The binder covers a helix of the target, a DUF302 domain-containing protein from Pseudomonadota, together with the loop that follows it. The helix presents acidic side chains at one end and a partly nonpolar surface further along. The binder is an 81-residue miniprotein with two helices joined by a loop.

Target sequence: MKMVRVLFAGAVAILWAGAASADVVSAKAKGSYGEVKDSVVLAIQAKGFKIDYTAHIGNMLERTGKDVGSTKRVFGNAEALQFCSAVVSRKMMEDKASNIAYCPYVIALYTLPDDPKTVYVVYRRGLPDVDALLAGIVKEALQ

Starting binder: EEEDEEFSEEFERYVESVVEEEAEEFRAKLEKRAEGGAEMEVPIEEIMAYYTKLLRRRLRKEYLRRLEDDDEDDEDDEEEQ

Folding the sequences together gives this model.
């Protein structure tokens, strides 16, 4: 079962990929970007959540590269799905207003330019209950 | 998909029968969640569109995989016609 390769393999992969590796959970899926994204969207919606905003990060980097003098292509595709829980998030903010900083929840997807059939699905750790919720969504999406 | 008319028609009937049964069960789960008072922020019809799209894609992949394993087949329909 690939349940928590994330606990060991994800941390290892993220350590050689980036700085905040302990705070980022990463999973991979084989398939087209659109197929994997559709699976993640379904899993979010089946939990009862609405995706309030999708940040088109790959498009933004492509659009702004000339203006900042960058010639590196970072992603094939890259987007961040942003959603919140009407129940859980409300309770957190009623308890402490600064907990607004934990909303929206974000699950991001990306591909690398030279390997478009490997889709990475990632999120940041934060509060334990949110972490468990996001882990469940990703597990459902990638099953 | 529509390019394989003969193949696609039989395949489409199989796919439709599976999707109808699986979708009915999945919709029932969503409806039960809504009846239980849980908020469903997306219309069930929209969720079902994503579900059936993914299910059709999975069925197609499995069917094509089985055809490759069989070796013989559907591409030969026109062999001696």
């Amino acid at each position: 079962m690939k349940m928590v390769r994330v606990l060991f393999a994800g941390a290892v992969a993220i350590l050689w990929a980036g700085a905040a590796s302990a705070d980022v959970v990463s999973a991979k899926a084989k398939g087209s970007y659109g197929e994997v994204k559709d699976s993640v969207v379904l899993a979010i919606q089946a939990k009862g959540f609405k995706i309030d905003y999708t940040a088109h990060i790959g498009n933004m980097l492509e659009r702004t590269g000339k203006d900042v003098g960058s010639t590196k292509r970072v992603f094939g595709n890259a987007e961040a799905l942003q959603f919140c829980s009407a129940v859980v998030s409300r309770k957190m903010m009623e308890d402490k207003a600064s907990n607004i900083a934990y909303c929206p929840y974000v699950i991001a997807l990306y591909t690398l330019p030279d390997d478009p059939k490997t889709v990475y699905v990632v999120y940041r750790r934060g509060l334990p209950d949110v972490d468990a919720l996001l882990a469940g969504i990703v597990k459902e999406a990638l099953q | 998909e529509e390019e394989d008319e003969e193949f696609s028609e039989e395949f489409e009937r199989y796919v439709e029968s599976v999707v109808e049964e699986e979708a009915e069960e999945f919709r029932a789960k969503l409806e039960k969640r809504a009846e239980g008072g849980a908020e469903m922020e997306v219309p069930i019809e929209e969720i079902m569109a994503y579900y059936t799209k993914l299910l059709r894609r999975r069925l197609r992949k499995e069917y094509l995989r089985r055809l490759e394993d069989d070796d013989e087949d559907d591409e030969d329909d026109e062999e001696e016609q």

All structures and outcomes here are computed predictions, not measurements, and real binding may differ.

At the start, the binder's first helix lies against target Leu42, Ala46 and Lys47, its loop runs beside target Gly48 and Lys50, and its second helix spans target Glu35 to Gln45. Each step is compared with the baseline, the best design so far, which is initially the starting binder. Edits always refer to binder residues.

Step 1 introduces Ile47Leu/Tyr50His/Leu54Ala in the second helix, and computed binding goes down sharply. In the baseline, Ile47 meets target Gln45, Tyr50 covers target Asp38, Val41, Leu42 and Gln45, and Leu54 meets target Asp38 and Ser39. The variant cannot be placed reliably, so its contacts are unknown. Polar histidine and small alanine may strip too much nonpolar surface from this face, although the edits cannot be judged separately.

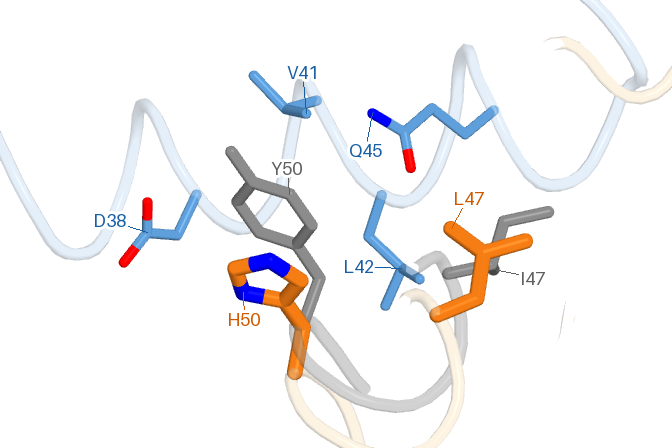
Tyr50His and Ile47Leu laid onto the earlier pose near target Asp38, Val41, Leu42 and Gln45, with old side chains gray, new ones orange and target residues blue. Each close-up shows one of several predicted models, with close polar atoms joined by dashes; a bond that most other predictions lack is treated as absent in the text.

In step 2, Arg33Lys/Ile47Leu/Arg57Asn brings computed binding down. Binder Arg33, in the first helix, normally hydrogen-bonds to the backbone of target Lys47, while Arg57, in the second, forms salt bridges with target Glu35 and Asp38. No dependable pose emerges. Short, neutral asparagine cannot form those bridges, a plausible cost, but the other edits may also contribute.

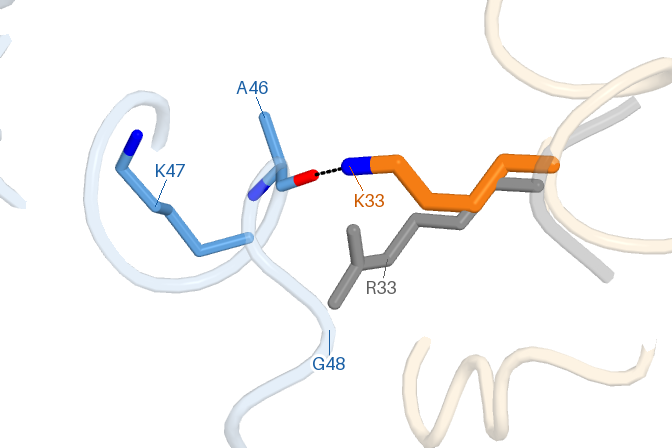
Arg33Lys beside target Ala46, Lys47 and Gly48.

Step 3 makes Glu46Gln, and computed binding is essentially unchanged. This second-helix glutamate only grazes target Gln45, and the glutamine has no persistent contact. Binder Glu41 also loses its hydrogen bond to the backbone of target Lys50. Neither that bond nor the charge at position 46 appears to matter much, and the baseline stays.

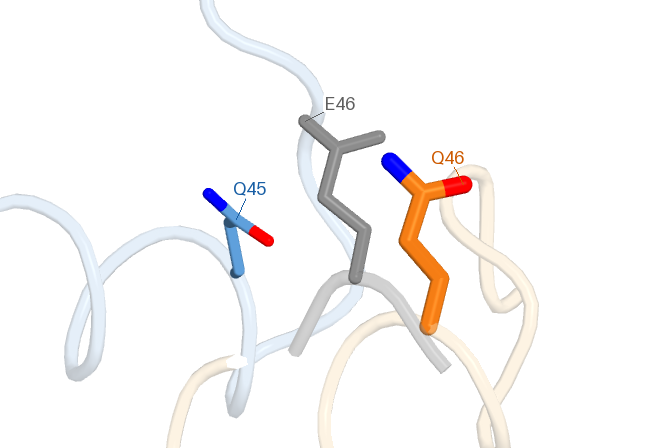
Glu46Gln near target Gln45.

With Glu41Val/Lys53Arg in step 4, computed binding goes down. Binder Glu41, in the loop, shares a backbone hydrogen bond with target Gly48 and lies against target Lys50; Lys53, in the second helix, pairs with target Asp38. The variant's position is uncertain. Arginine retains the positive charge, whereas valine removes a negative charge beside a target lysine, which makes it a possible but unconfirmed cause.

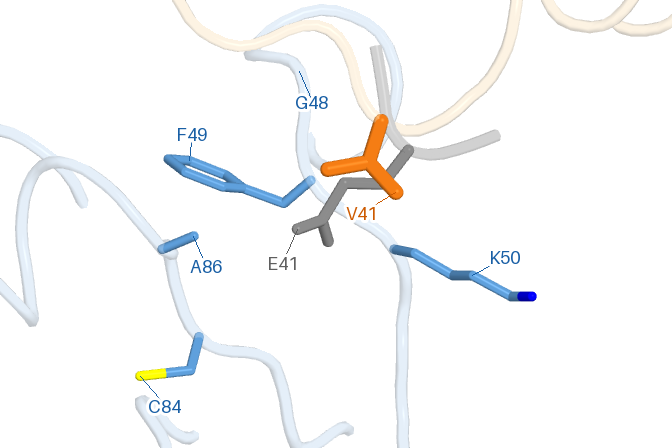
Glu41Val with target Gly48, Phe49, Lys50, Cys84 and Ala86.

Computed binding also goes down in step 5, with Glu41Leu/Val42Glu/Arg57Leu. Binder Val42, in the loop, ordinarily rests against target Gln45 and Lys50. The edits put a charge there while replacing the charged residues that face target Lys50 and the acidic Glu35 and Asp38. Any of these changes could be costly, and without a reliable pose their effects remain unresolved.

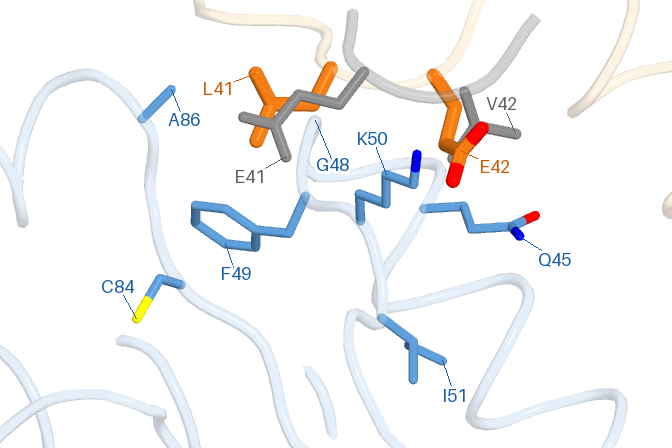
Glu41Leu and Val42Glu with target Gln45, Gly48, Phe49, Lys50, Ile51, Cys84 and Ala86.

Step 6 tests Leu30Phe alone, and computed binding goes down. The leucine projects from the binder's first helix onto target Ala46, whereas the phenylalanine variant has no well-defined placement. Both side chains are nonpolar, so the larger, rigid ring may fit poorly here or disturb the binder's own packing.

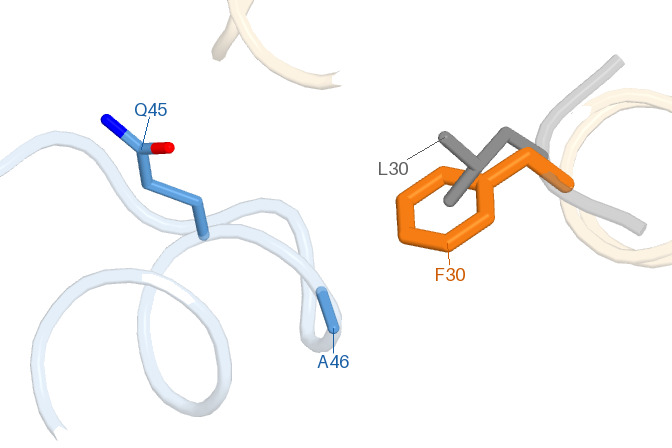
Leu30Phe near target Gln45 and Ala46.

Phe26Ile/Glu46Ile, in step 7, sends computed binding far down. Binder Phe26, in the first helix, contacts target Leu42, and Glu46 lies at the margin near target Gln45. The new arrangement is too uncertain to interpret. Losing the ring may weaken a nonpolar contact, but isoleucine at position 46 could also be responsible, since step 3 shows only that glutamine is tolerated.

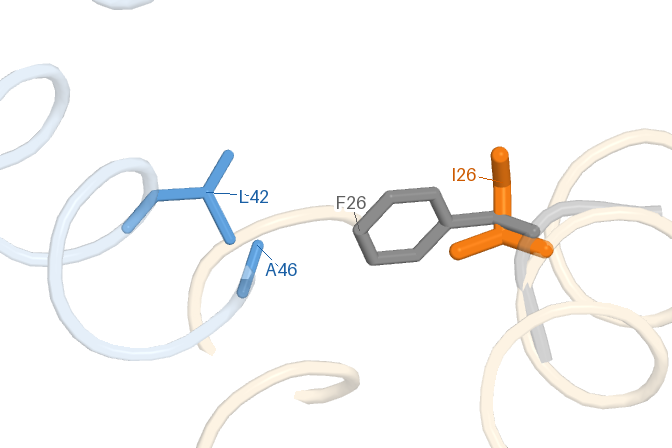
Phe26Ile laid onto the earlier pose near target Leu42 and Ala46.

Step 8 makes Tyr50Leu, and computed binding goes up sharply. The leucine keeps the tyrosine's contacts with target Asp38, Val41 and Leu42 but no longer reaches Gln45. In the binder's loop, Glu39 gains contact with target Ala86, and Glu41 loses its hydrogen bond to the target Lys50 backbone. A compact, wholly nonpolar side chain probably sits better against Val41 and Leu42 than a long ring bearing a hydroxyl. This variant becomes the baseline.

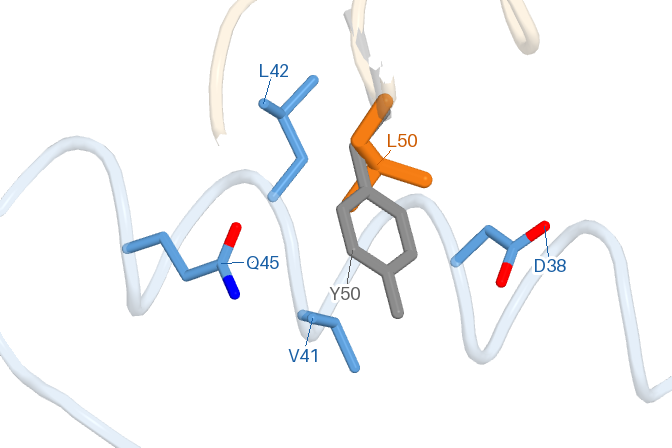
Tyr50Leu against target Asp38, Val41, Leu42 and Gln45.

In step 9, computed binding goes down steeply with Phe26Val/Leu30Lys/Arg57Lys. The edits shrink the binder residue facing target Leu42, put a charge opposite target Ala46, and replace the arginine that lies against target Glu35 and pairs with Asp38. No trustworthy pose is obtained. The first helix may need its nonpolar face, although lysine may also be a poor substitute at position 57.

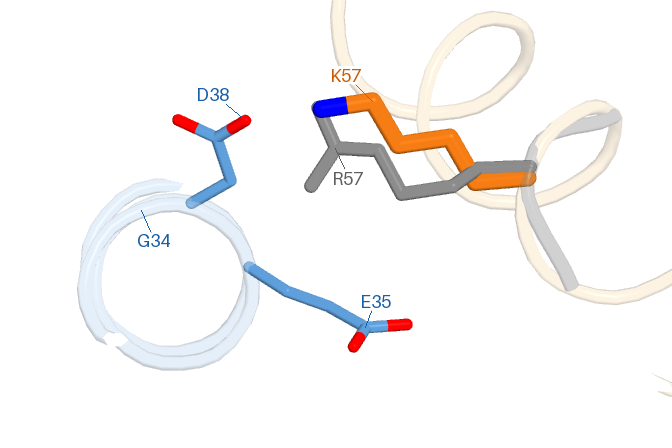
Arg57Lys near target Gly34, Glu35 and Asp38.

Step 10 changes the loop with Glu39Ile/Met40Phe, and computed binding goes up. Binder Glu39 contacts target Phe49, Ser85, Ala86 and Val87, hydrogen-bonding to Ser85 and the Ala86 backbone; isoleucine merely brushes target Gly48 and Val87. Meanwhile, Phe40 settles against target Ala46 and Gly48, where methionine only skims Gly48. Binder Arg33 shifts its backbone hydrogen bond from target Lys47 to Ala46.

Glycine has no side chain, so a flat ring can approach its backbone closely. This may outweigh the lost polar contacts, though neither edit is tested alone. Both enter the baseline.

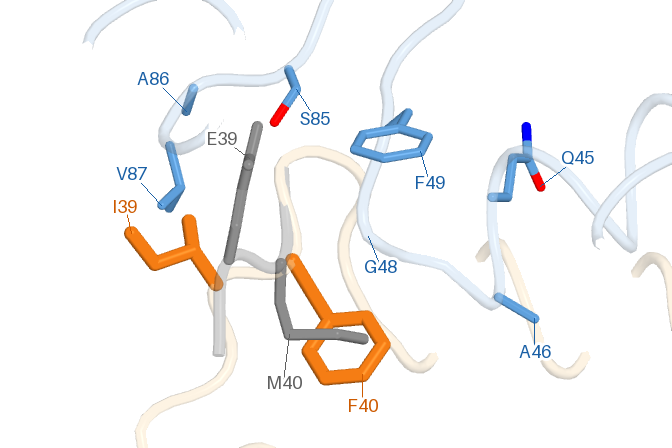
Glu39Ile and Met40Phe with target Gln45, Ala46, Gly48, Phe49, Ser85, Ala86 and Val87.

Glu41Leu/Val42Met follows in step 11, and computed binding goes down by a wide margin. Leucine preserves the backbone hydrogen bond to target Gly48, and methionine still meets target Gln45, but both positions lose contact with target Lys50. A new salt bridge between binder Arg33 and target Glu140 does not compensate. The result suggests that the loop needs to hold Lys50 as well as Gly48.

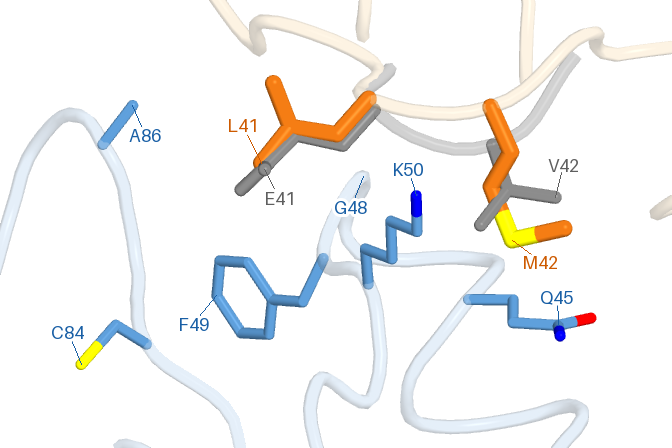
Glu41Leu and Val42Met with target Gln45, Gly48, Phe49, Lys50, Cys84 and Ala86.

For step 12, Ile39Leu/Leu54Val/Glu68Ala, computed binding goes up. Binder position 39 stays peripheral, now skimming target Gly48 and Ala86, and position 68, in the second helix, has no lasting target contact before or after. Valine retains the contacts that Leu54 makes in the baseline with target Asp38 and Leu42. Binder Arg58 gains a hydrogen bond to target Ser39, while Phe26 loses contact with target Leu42. The shorter valine may let the helix settle differently, but the gain cannot be assigned to one edit. All three are carried forward.

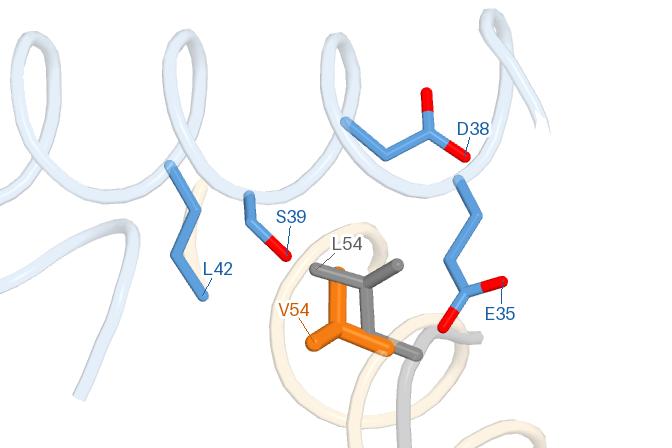
Leu54Val beside target Glu35, Asp38, Ser39 and Leu42.

Step 13 enlarges a loop residue with Phe40Trp, and computed binding goes down. In the current baseline the phenylalanine rests on target Gly48, whereas tryptophan extends across target Ala46, Lys47 and Gly48. The broader contact does not explain the decline; the bulkier ring may strain the loop.

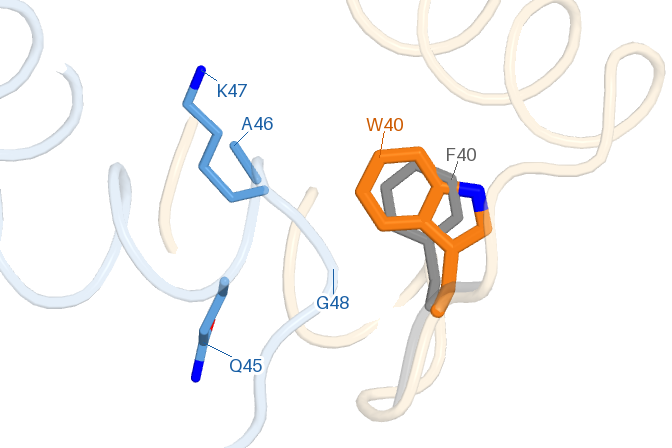
Phe40Trp near target Gln45, Ala46, Lys47 and Gly48.

Leu30Tyr/Leu50Met, in step 14, takes computed binding down. Tyrosine gives up the light contact of binder Leu30 with target Ala46. Methionine retains target Asp38 and Leu42 but loses Val41, while binder Arg57 gains a hydrogen bond to the backbone of target Gly34. Branched leucine may fill the site beside Val41 better than flexible methionine. However, a ring at position 30 is also unfavorable in step 6, so either edit could account for the result.

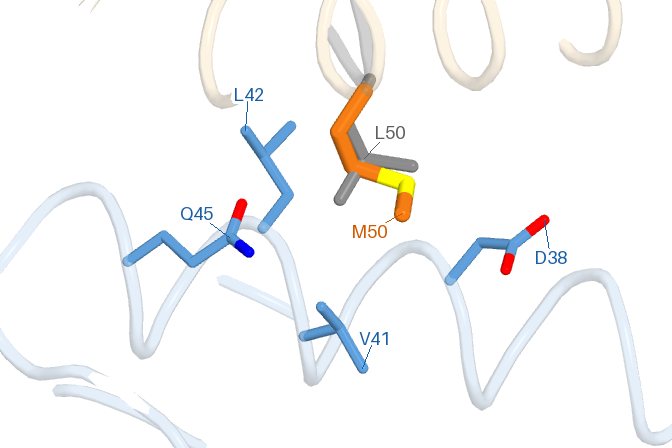
Leu50Met against target Asp38, Val41, Leu42 and Gln45.

In step 15, Phe40Asn/Val42Gln drives computed binding sharply down. Asparagine leaves target Gly48 for Lys50. Glutamine keeps target Lys50 and hydrogen-bonds to the backbone of target Phe49, but loses Gln45. Binder Glu41 forfeits both its backbone bond to target Gly48 and its contact with Lys50, and Arg58 loses its bond to target Ser39. Together, these polar replacements appear to pull the loop out of alignment.

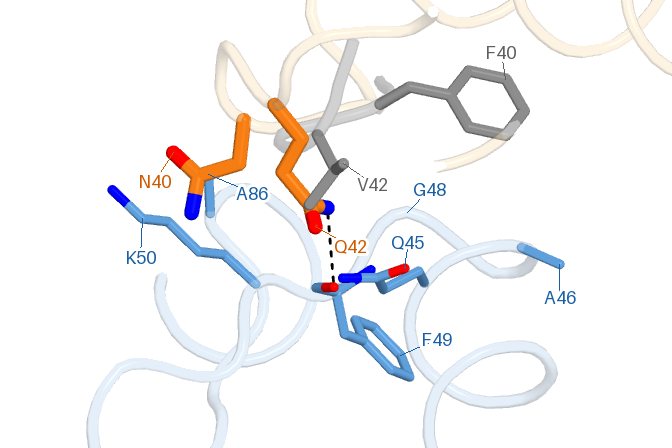
Val42Gln and Phe40Asn with target Gln45, Ala46, Gly48, Phe49, Lys50 and Ala86.

Step 16 makes Gln81Asp, and computed binding holds about level. Neither side chain at the binder's C-terminus has a stable target contact, so the added charge probably lies too far away to matter. The baseline is retained.

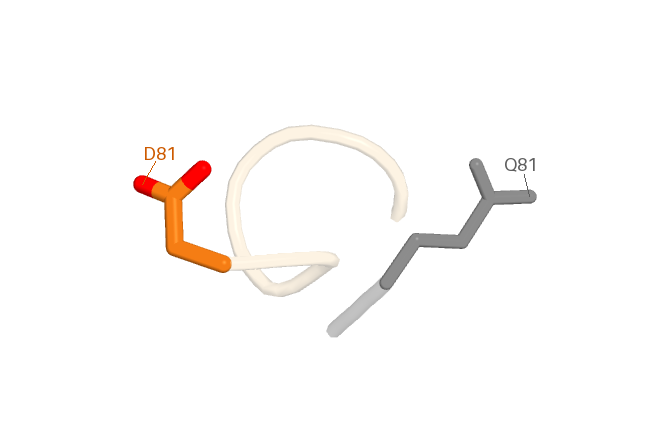
Gln81Asp, with the old binder laid onto the new pose and no target residue close enough to draw.

The best design is the one from step 12, which differs from the start by Glu39Leu/Met40Phe/Tyr50Leu/Leu54Val/Glu68Ala. Its computed binding is far above that of the starting binder, and its interface is predicted with confidence.

Final binder: EEEDEEFSEEFERYVESVVEEEAEEFRAKLEKRAEGGALFEVPIEEIMALYTKVLRRRLRKEYLRRLADDDEDDEDDEEEQ

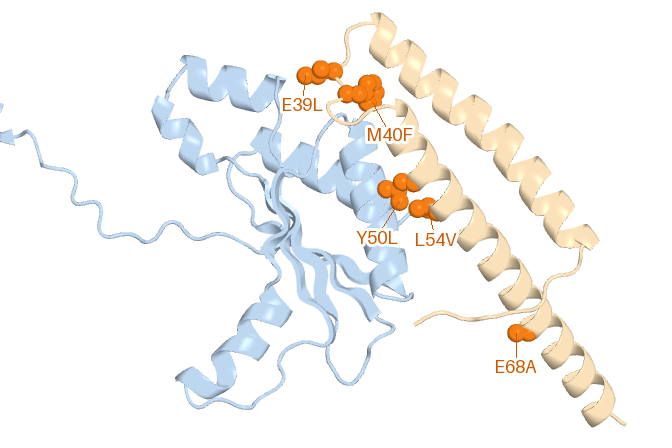
The whole final complex, with the target pale blue, the binder pale orange and side chains that differ from the start shown as orange spheres.

Against this target, the predictions favor a helix with compact nonpolar side chains facing target Val41 and Leu42. Leucine at binder position 50 has the clearest support, flanked by Ile47 against target Gln45 and by Tyr51 and Val54 against Leu42. Further along, they favor retaining positive charges: binder Lys53 and Arg57 pair with target Asp38, Lys61 pairs with Glu35, and Arg58 hydrogen-bonds to Ser39, although none is tested alone.

At the other end, the favored binder loop lays Phe40 over target Gly48, bonds to that glycine through the backbone of Glu41, and holds target Lys50 with Glu41 and Val42. Binder Arg33 adds a hydrogen bond to the target Ala46 backbone. The predictions argue against tyrosine at binder position 50, tryptophan at 40 and a ring at 30. On the evidence of combined edits, they also discourage replacing Arg57, making positions 40 and 42 polar, or pulling the loop away from target Lys50.